# Substitutions in a minibinder against a Rosa ribonuclease H-like protein

The binder covered a surface where the end of a helix, the loop following it and a nearby strand placed hydrophobic side chains beside polar and acidic ones. This surface belonged to the target, a putative ribonuclease H-like domain-containing protein from Rosa. All structures and binding outcomes described here were computed, and none was measured in an assay.

Target sequence: MARHDEYMQANRSAAISFQDRSQPKKHWTPPADGFLKLNADGSFLPSIPYGGTGGVIRDSHGQFIAGFSCRMEFVSSPLHIELLALKNGLELLQAMQITRAVVESDCLLAVQAINLTVGELSSLSALITDLQSLLAATTEVELYFVPRQANVVAHRLASCSYESNINVDWFVNAPKFISDALMYDFHRI

Starting 65-residue minibinder: DDDSDTETKLLRALKAALEGSGMDPETIEAVIEAFKKNGGLISPTAVLRFSEYAKRKFERRRRRR

In the starting model, binder helix 2 lay against target F171, V172 and M96. Binder helix 3 set F50 against target A95, M96 and F171, while its Y53 and K57 engaged target D169. A script chose the substitutions, and each candidate was built from and compared with the template, the best design up to that point. Residues below are the binder's unless assigned to the target.

## K37→R/G40→Q

K37, in helix 2, hydrogen-bonded to target Q63, and the loop residue G40 had no consistent partner. With both replaced, predicted affinity increased greatly, and the candidate became the template. R37 only grazed target V172, whereas Q40 rested against target Q97 and hydrogen-bonded to its backbone. The new loop contact plausibly supplied the gain, although neither substitution was tested alone.

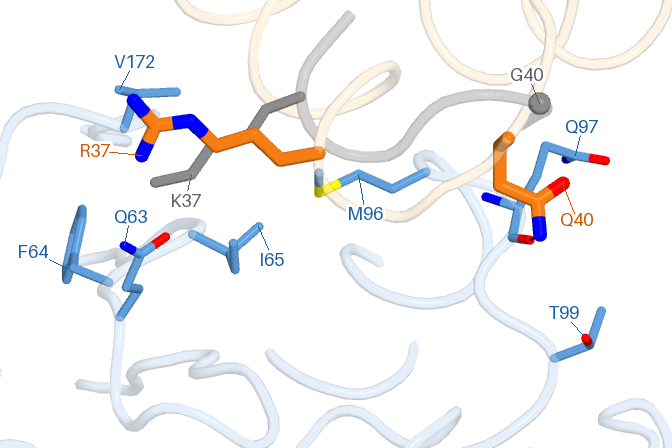
K37→R/G40→Q near target Q63, Q97 and V172, with old side chains in gray, new ones in orange and target residues in blue. Throughout, dashed lines are the polar contacts of just the one model drawn; the discussion ignores those that don't recur across predictions.

## A30→Q/E33→H

In helix 2, A30 lay against target F171 and E33 against target V172. The calculation strongly disfavored the candidate. It gave no reliable bound arrangement, so the effect of lengthening residue 30 could not be told from that of removing the charge at 33.

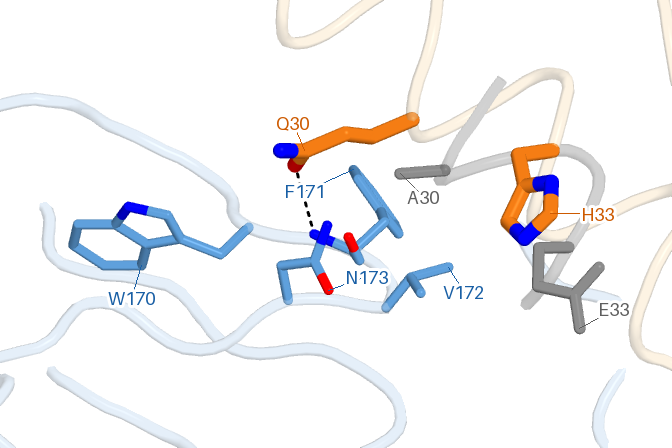
A30→Q/E33→H with target F171, V172 and N173.

## A30→W/R61→Q

The methyl group of A30 met target F171, and R61, in helix 3, touched target N167. Predicted binding was greatly reduced. The binder could not be placed with confidence; an indole may have been too bulky beside target F171, though the lost arginine could also have mattered.

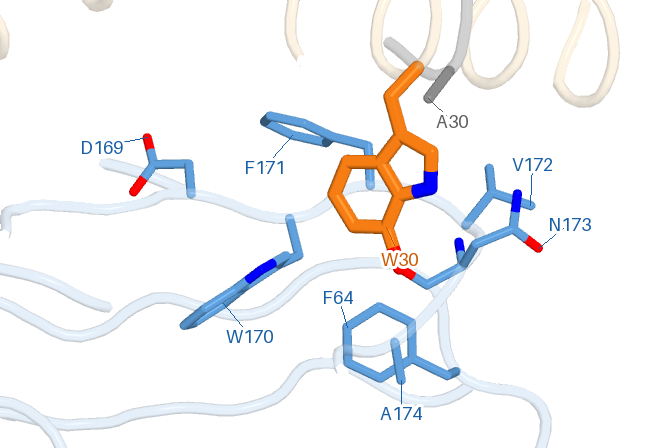
A30→W with target W170, F171, V172 and N173.

## A30→V/R37→H

A30 contacted target F171, while R37 just reached target V172. By the model, this candidate was far less likely to bind, and its position was uncertain. Valine branches close to the backbone and suits helices less well than alanine, a possible cost that was not separated from that of H37.

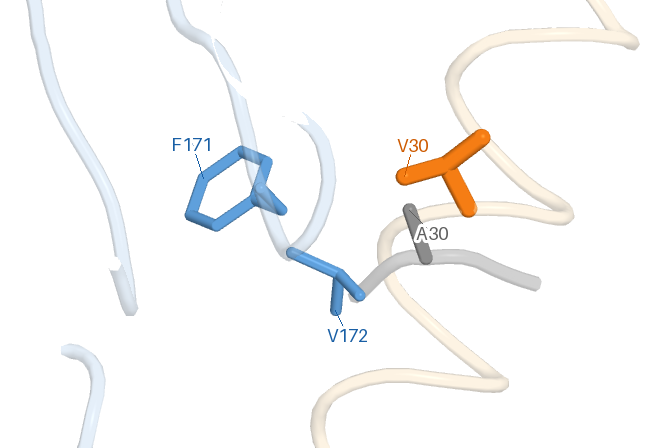
A30→V with target F171 and V172.

## Q40→E/R64→H

Q40 hydrogen-bonded to the backbone of target Q97, and R64, near the binder's end, to that of target R71. Predicted affinity decreased sharply, and no dependable complex emerged. Glutamate keeps glutamine's shape but lacks its hydrogen-bond donor, which may have undone the loop contact; the shorter H64 may also have contributed.

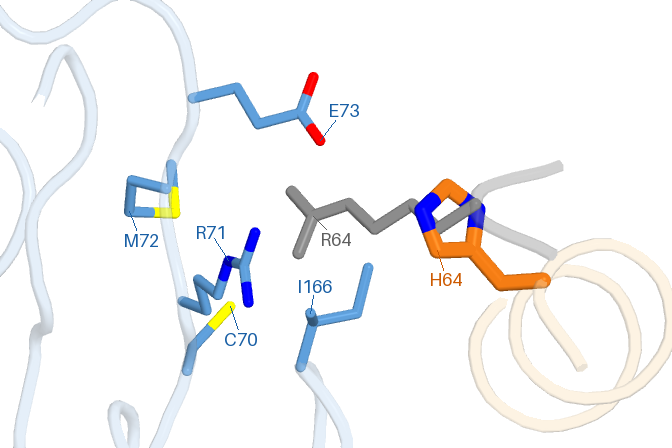
R64→H with target C70, R71 and E73.

## T27→A/F50→V

T27, in helix 2, brushed target F171, and F50 sat among target A95, M96 and F171. The pair was heavily disfavored by the calculation. Without a trustworthy structure the cause remained an inference, but valine was probably too short to span the hydrophobic patch.

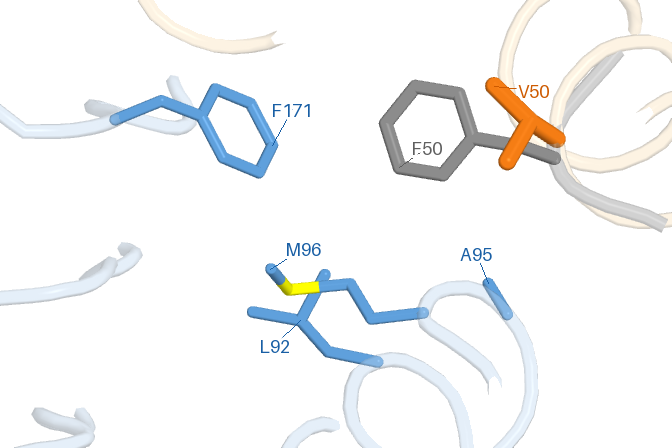
F50→V laid onto the template's pose, with target L92, A95, M96 and F171.

## F50→Y/Y53→R

F50 occupied the hydrophobic patch. One turn along, Y53 lay against target E91, L92, A95 and D169 and hydrogen-bonded to the last. Predicted binding was much reduced, leaving the binding mode unresolved. Burying a hydroxyl at 50 or losing the ring at 53 could each have been responsible.

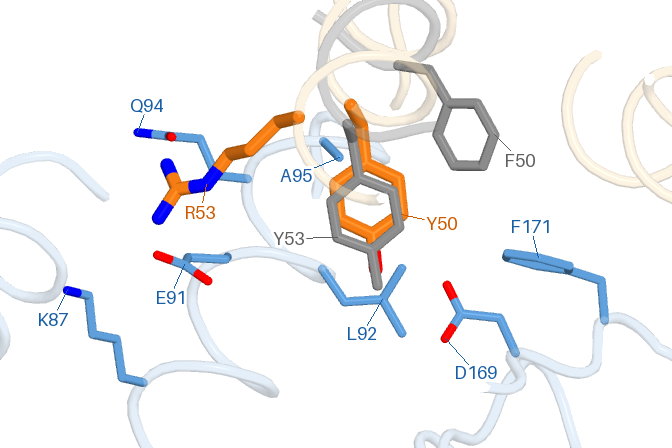
F50→Y/Y53→R laid onto the template's pose, with target E91, L92, A95, D169 and F171.

## F50→W

Only F50, which touched target A95, M96 and F171, was changed. A large decrease in predicted affinity followed. The model found no convincing placement, suggesting that the larger ring fitted poorly between the target's helix and strand.

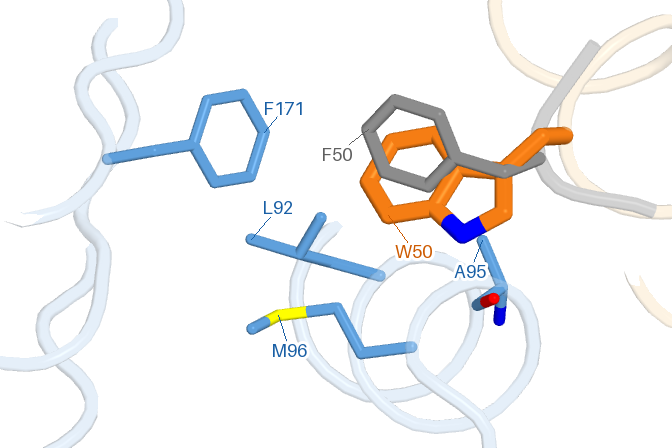
F50→W with target L92, A95, M96 and F171.

## R37→E/R64→K

R37 made marginal contact with target V172, and R64 bonded to the backbone of target R71. The model rated the candidate much less likely to bind and settled on no clear complex. Charge reversal or lysine's shorter reach may have mattered, but these peripheral contacts did not readily explain so large an effect.

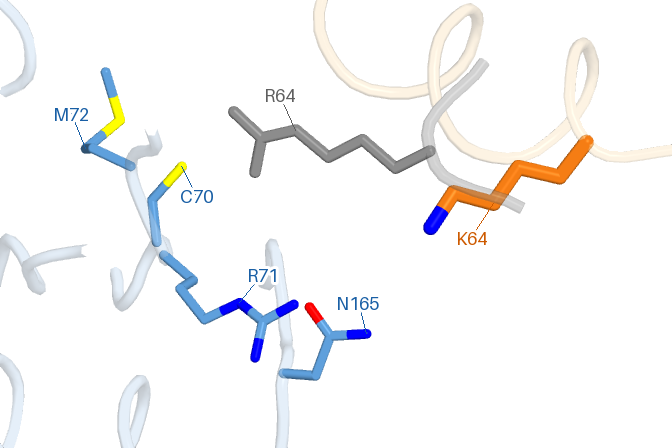
R64→K laid onto the template's pose, with target C70, R71 and M72.

## Y53→F/R60→K

Y53 combined ring packing with a hydrogen bond to target D169, while R60, in helix 3, skimmed target N167. Predicted binding was severely reduced, with no reliable geometry to inspect. Phenylalanine lacks the hydroxyl needed for that bond, a likely cause, although K60 could not be excluded.

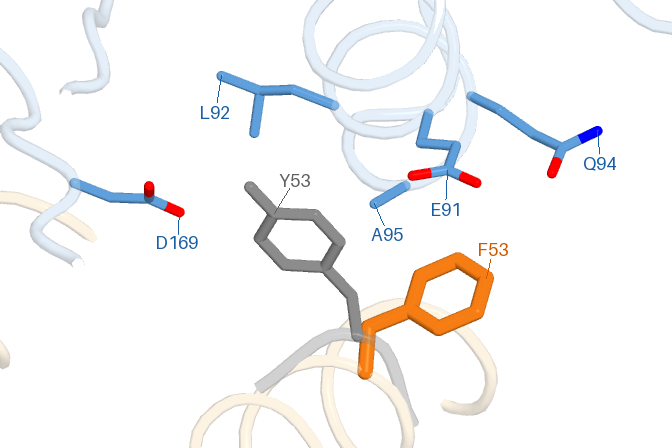
Y53→F laid onto the template's pose, with target E91, L92, A95 and D169.

## E33→Y/F50→V

E33 rested on target V172, and F50 bridged target A95, M96 and F171. Predicted affinity decreased steeply, and the binder's placement was doubtful. Both candidates containing V50 had now fared alike, which pointed to the missing phenyl ring without isolating it.

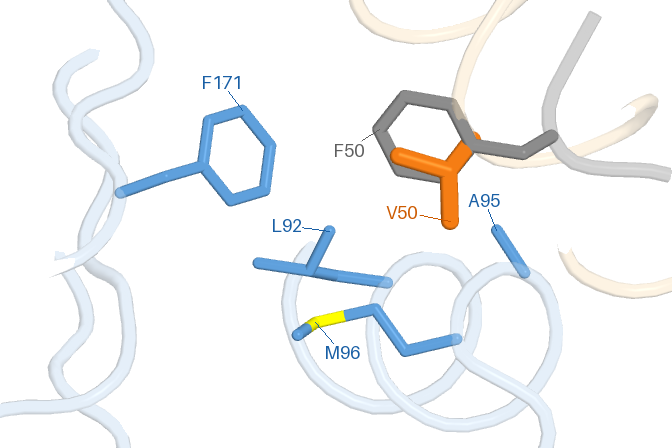
F50→V with target L92, A95, M96 and F171.

## A30→G

This substitution removed the methyl group that A30 presented to target F171. Predicted binding was improved, and G30 joined R37 and Q40 in the template. G30 only lightly touched target F171 and V172. T27 now packed against target F171 as A34 ceased to, the L41 backbone and S43 hydrogen-bonded to target Q97, and R64 lost its bond to target R71. Removing the methyl may have let helix 2 and the following loop settle differently.

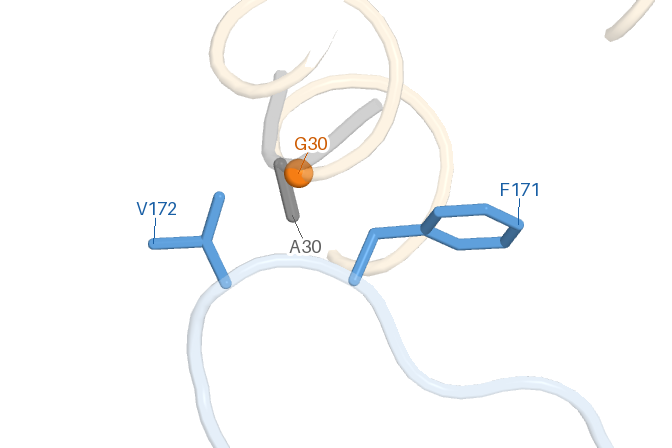
A30→G with target F171 and V172.

## F50→W in the G30 template

F50 still contacted target A95, M96 and F171. The calculation disfavored its replacement. W50 kept those partners, reached target L92 and hydrogen-bonded to the backbone of target A95, but the binder shifted. Despite new contacts along helix 3, F35 left target M96, and L41 and S43 lost their bonds to target Q97. Accommodating the indole apparently cost more than it gained.

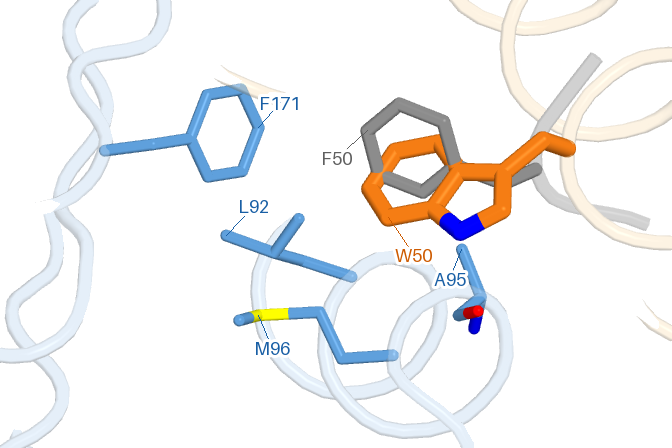
F50→W with target L92, A95, M96 and F171.

## G30→N/R49→S

G30 was in faint contact with target F171 and V172, and R49, in helix 3, leaned on target Q94. Predicted affinity increased, and both substitutions were carried forward.

N30 packed against target F171 and hydrogen-bonded to target N173, while S49 touched target A95 and bonded to its backbone. A34 returned to target F171, and Q40 engaged target I98 and the backbone of target T99. The contacts gained earlier by T27, L41 and S43 disappeared. Short polar side chains seemed to suit the rim of the hydrophobic patch, though their separate contributions were unknown.

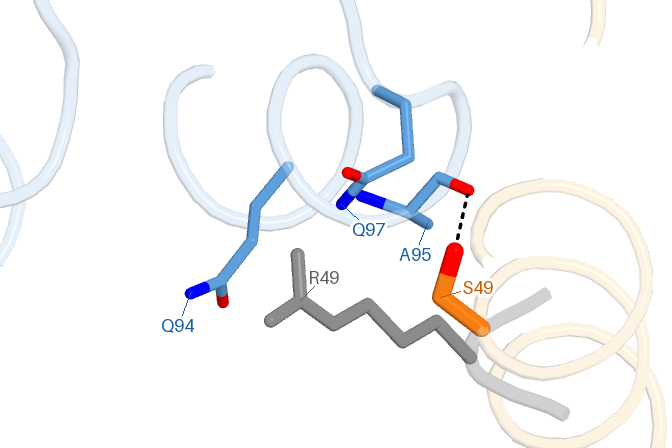
R49→S with target Q94, A95 and Q97.

## F50→W/R61→Q

In this template, F50 added a backbone-to-backbone hydrogen bond with target A95 to its packing, and R61 bonded to the backbone of target N167. The candidate was far less likely to bind, by the model. W50 stayed on the patch, and Q61 touched target N167 without the bond. The binder moved, gaining contacts with target E91 but losing the N30 bond to target N173 and the packing of A34 and F35. Displacement by tryptophan was again a likely cause, possibly compounded by Q61.

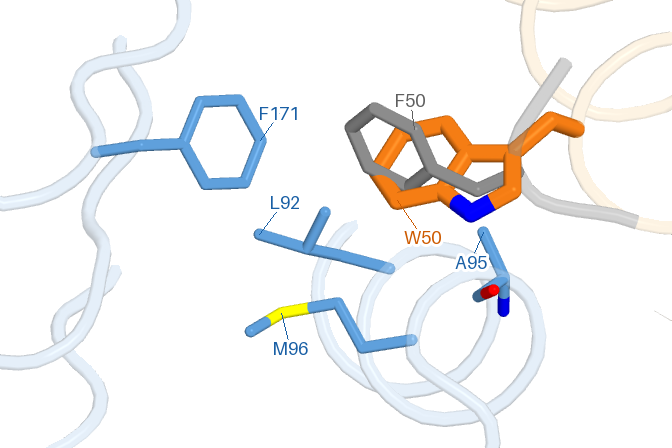
F50→W with target L92, A95, M96 and F171.

## T45→K/K57→R

In helix 3, T45 touched target Q97, while K57 hydrogen-bonded to target N167 and formed a salt bridge with target D169. Predicted binding was greatly reduced. K45 retained the contact, and R57 kept the bridge but now touched target C70 and bonded to the backbone of target V168. N30 and Q40 lost their bonds to target N173 and T99, respectively, and found other partners. The larger guanidinium may have disturbed this polar network, but the contacts did not clearly account for the size of the loss.

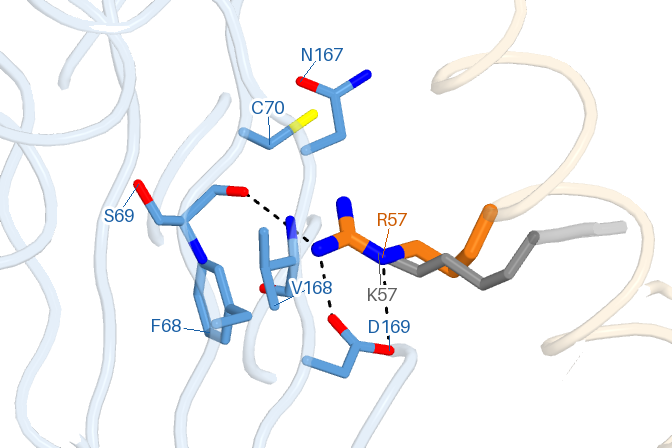
K57→R with target C70, N167, V168 and D169.

## The resulting design and the target's preferences

The best design came from the G30→N/R49→S candidate and differed from the start by A30→N/K37→R/G40→Q/R49→S. Its predicted binding was greatly improved over the start, and its interface was modelled with confidence.

Final sequence: DDDSDTETKLLRALKAALEGSGMDPETIENVIEAFKRNGQLISPTAVLSFSEYAKRKFERRRRRR

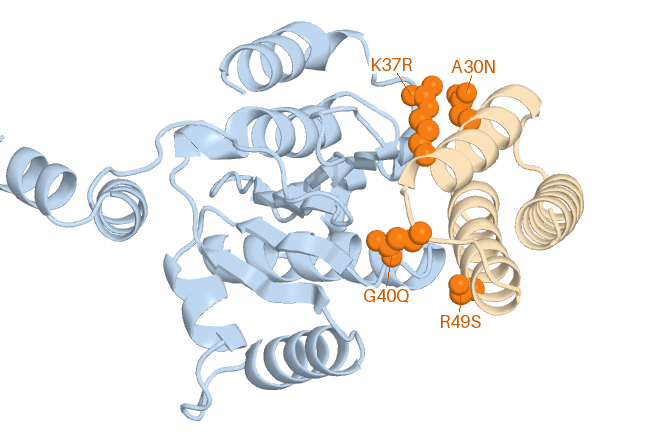
The whole final complex, with the target in pale blue, the binder in pale orange and side chains that differ from the start as orange spheres.

The predictions favored a hydrophobic center, with phenylalanine at binder position 50 against target A95, M96 and F171, supported by binder V31, A34 and F35. Beside it, they favored keeping tyrosine at 53 and lysine at 57 to engage target D169, and arginine at 61 to reach the backbone of target N167. At the rim, they favored neutral hydrogen-bonding side chains, each introduced as part of a pair: glutamine at 40 and serine at 49 for the target's backbone, and asparagine at 30 for target N173. Glycine at 30 was also preferred to alanine.

The clearest substitution to avoid was tryptophan at 50, which the calculation disfavored even when it added local contacts. Evidence from paired substitutions also weighed against valine or tyrosine at 50; glutamine, valine or tryptophan at 30; glutamate at 37 or 40; and even the conservative Y53→F and K57→R.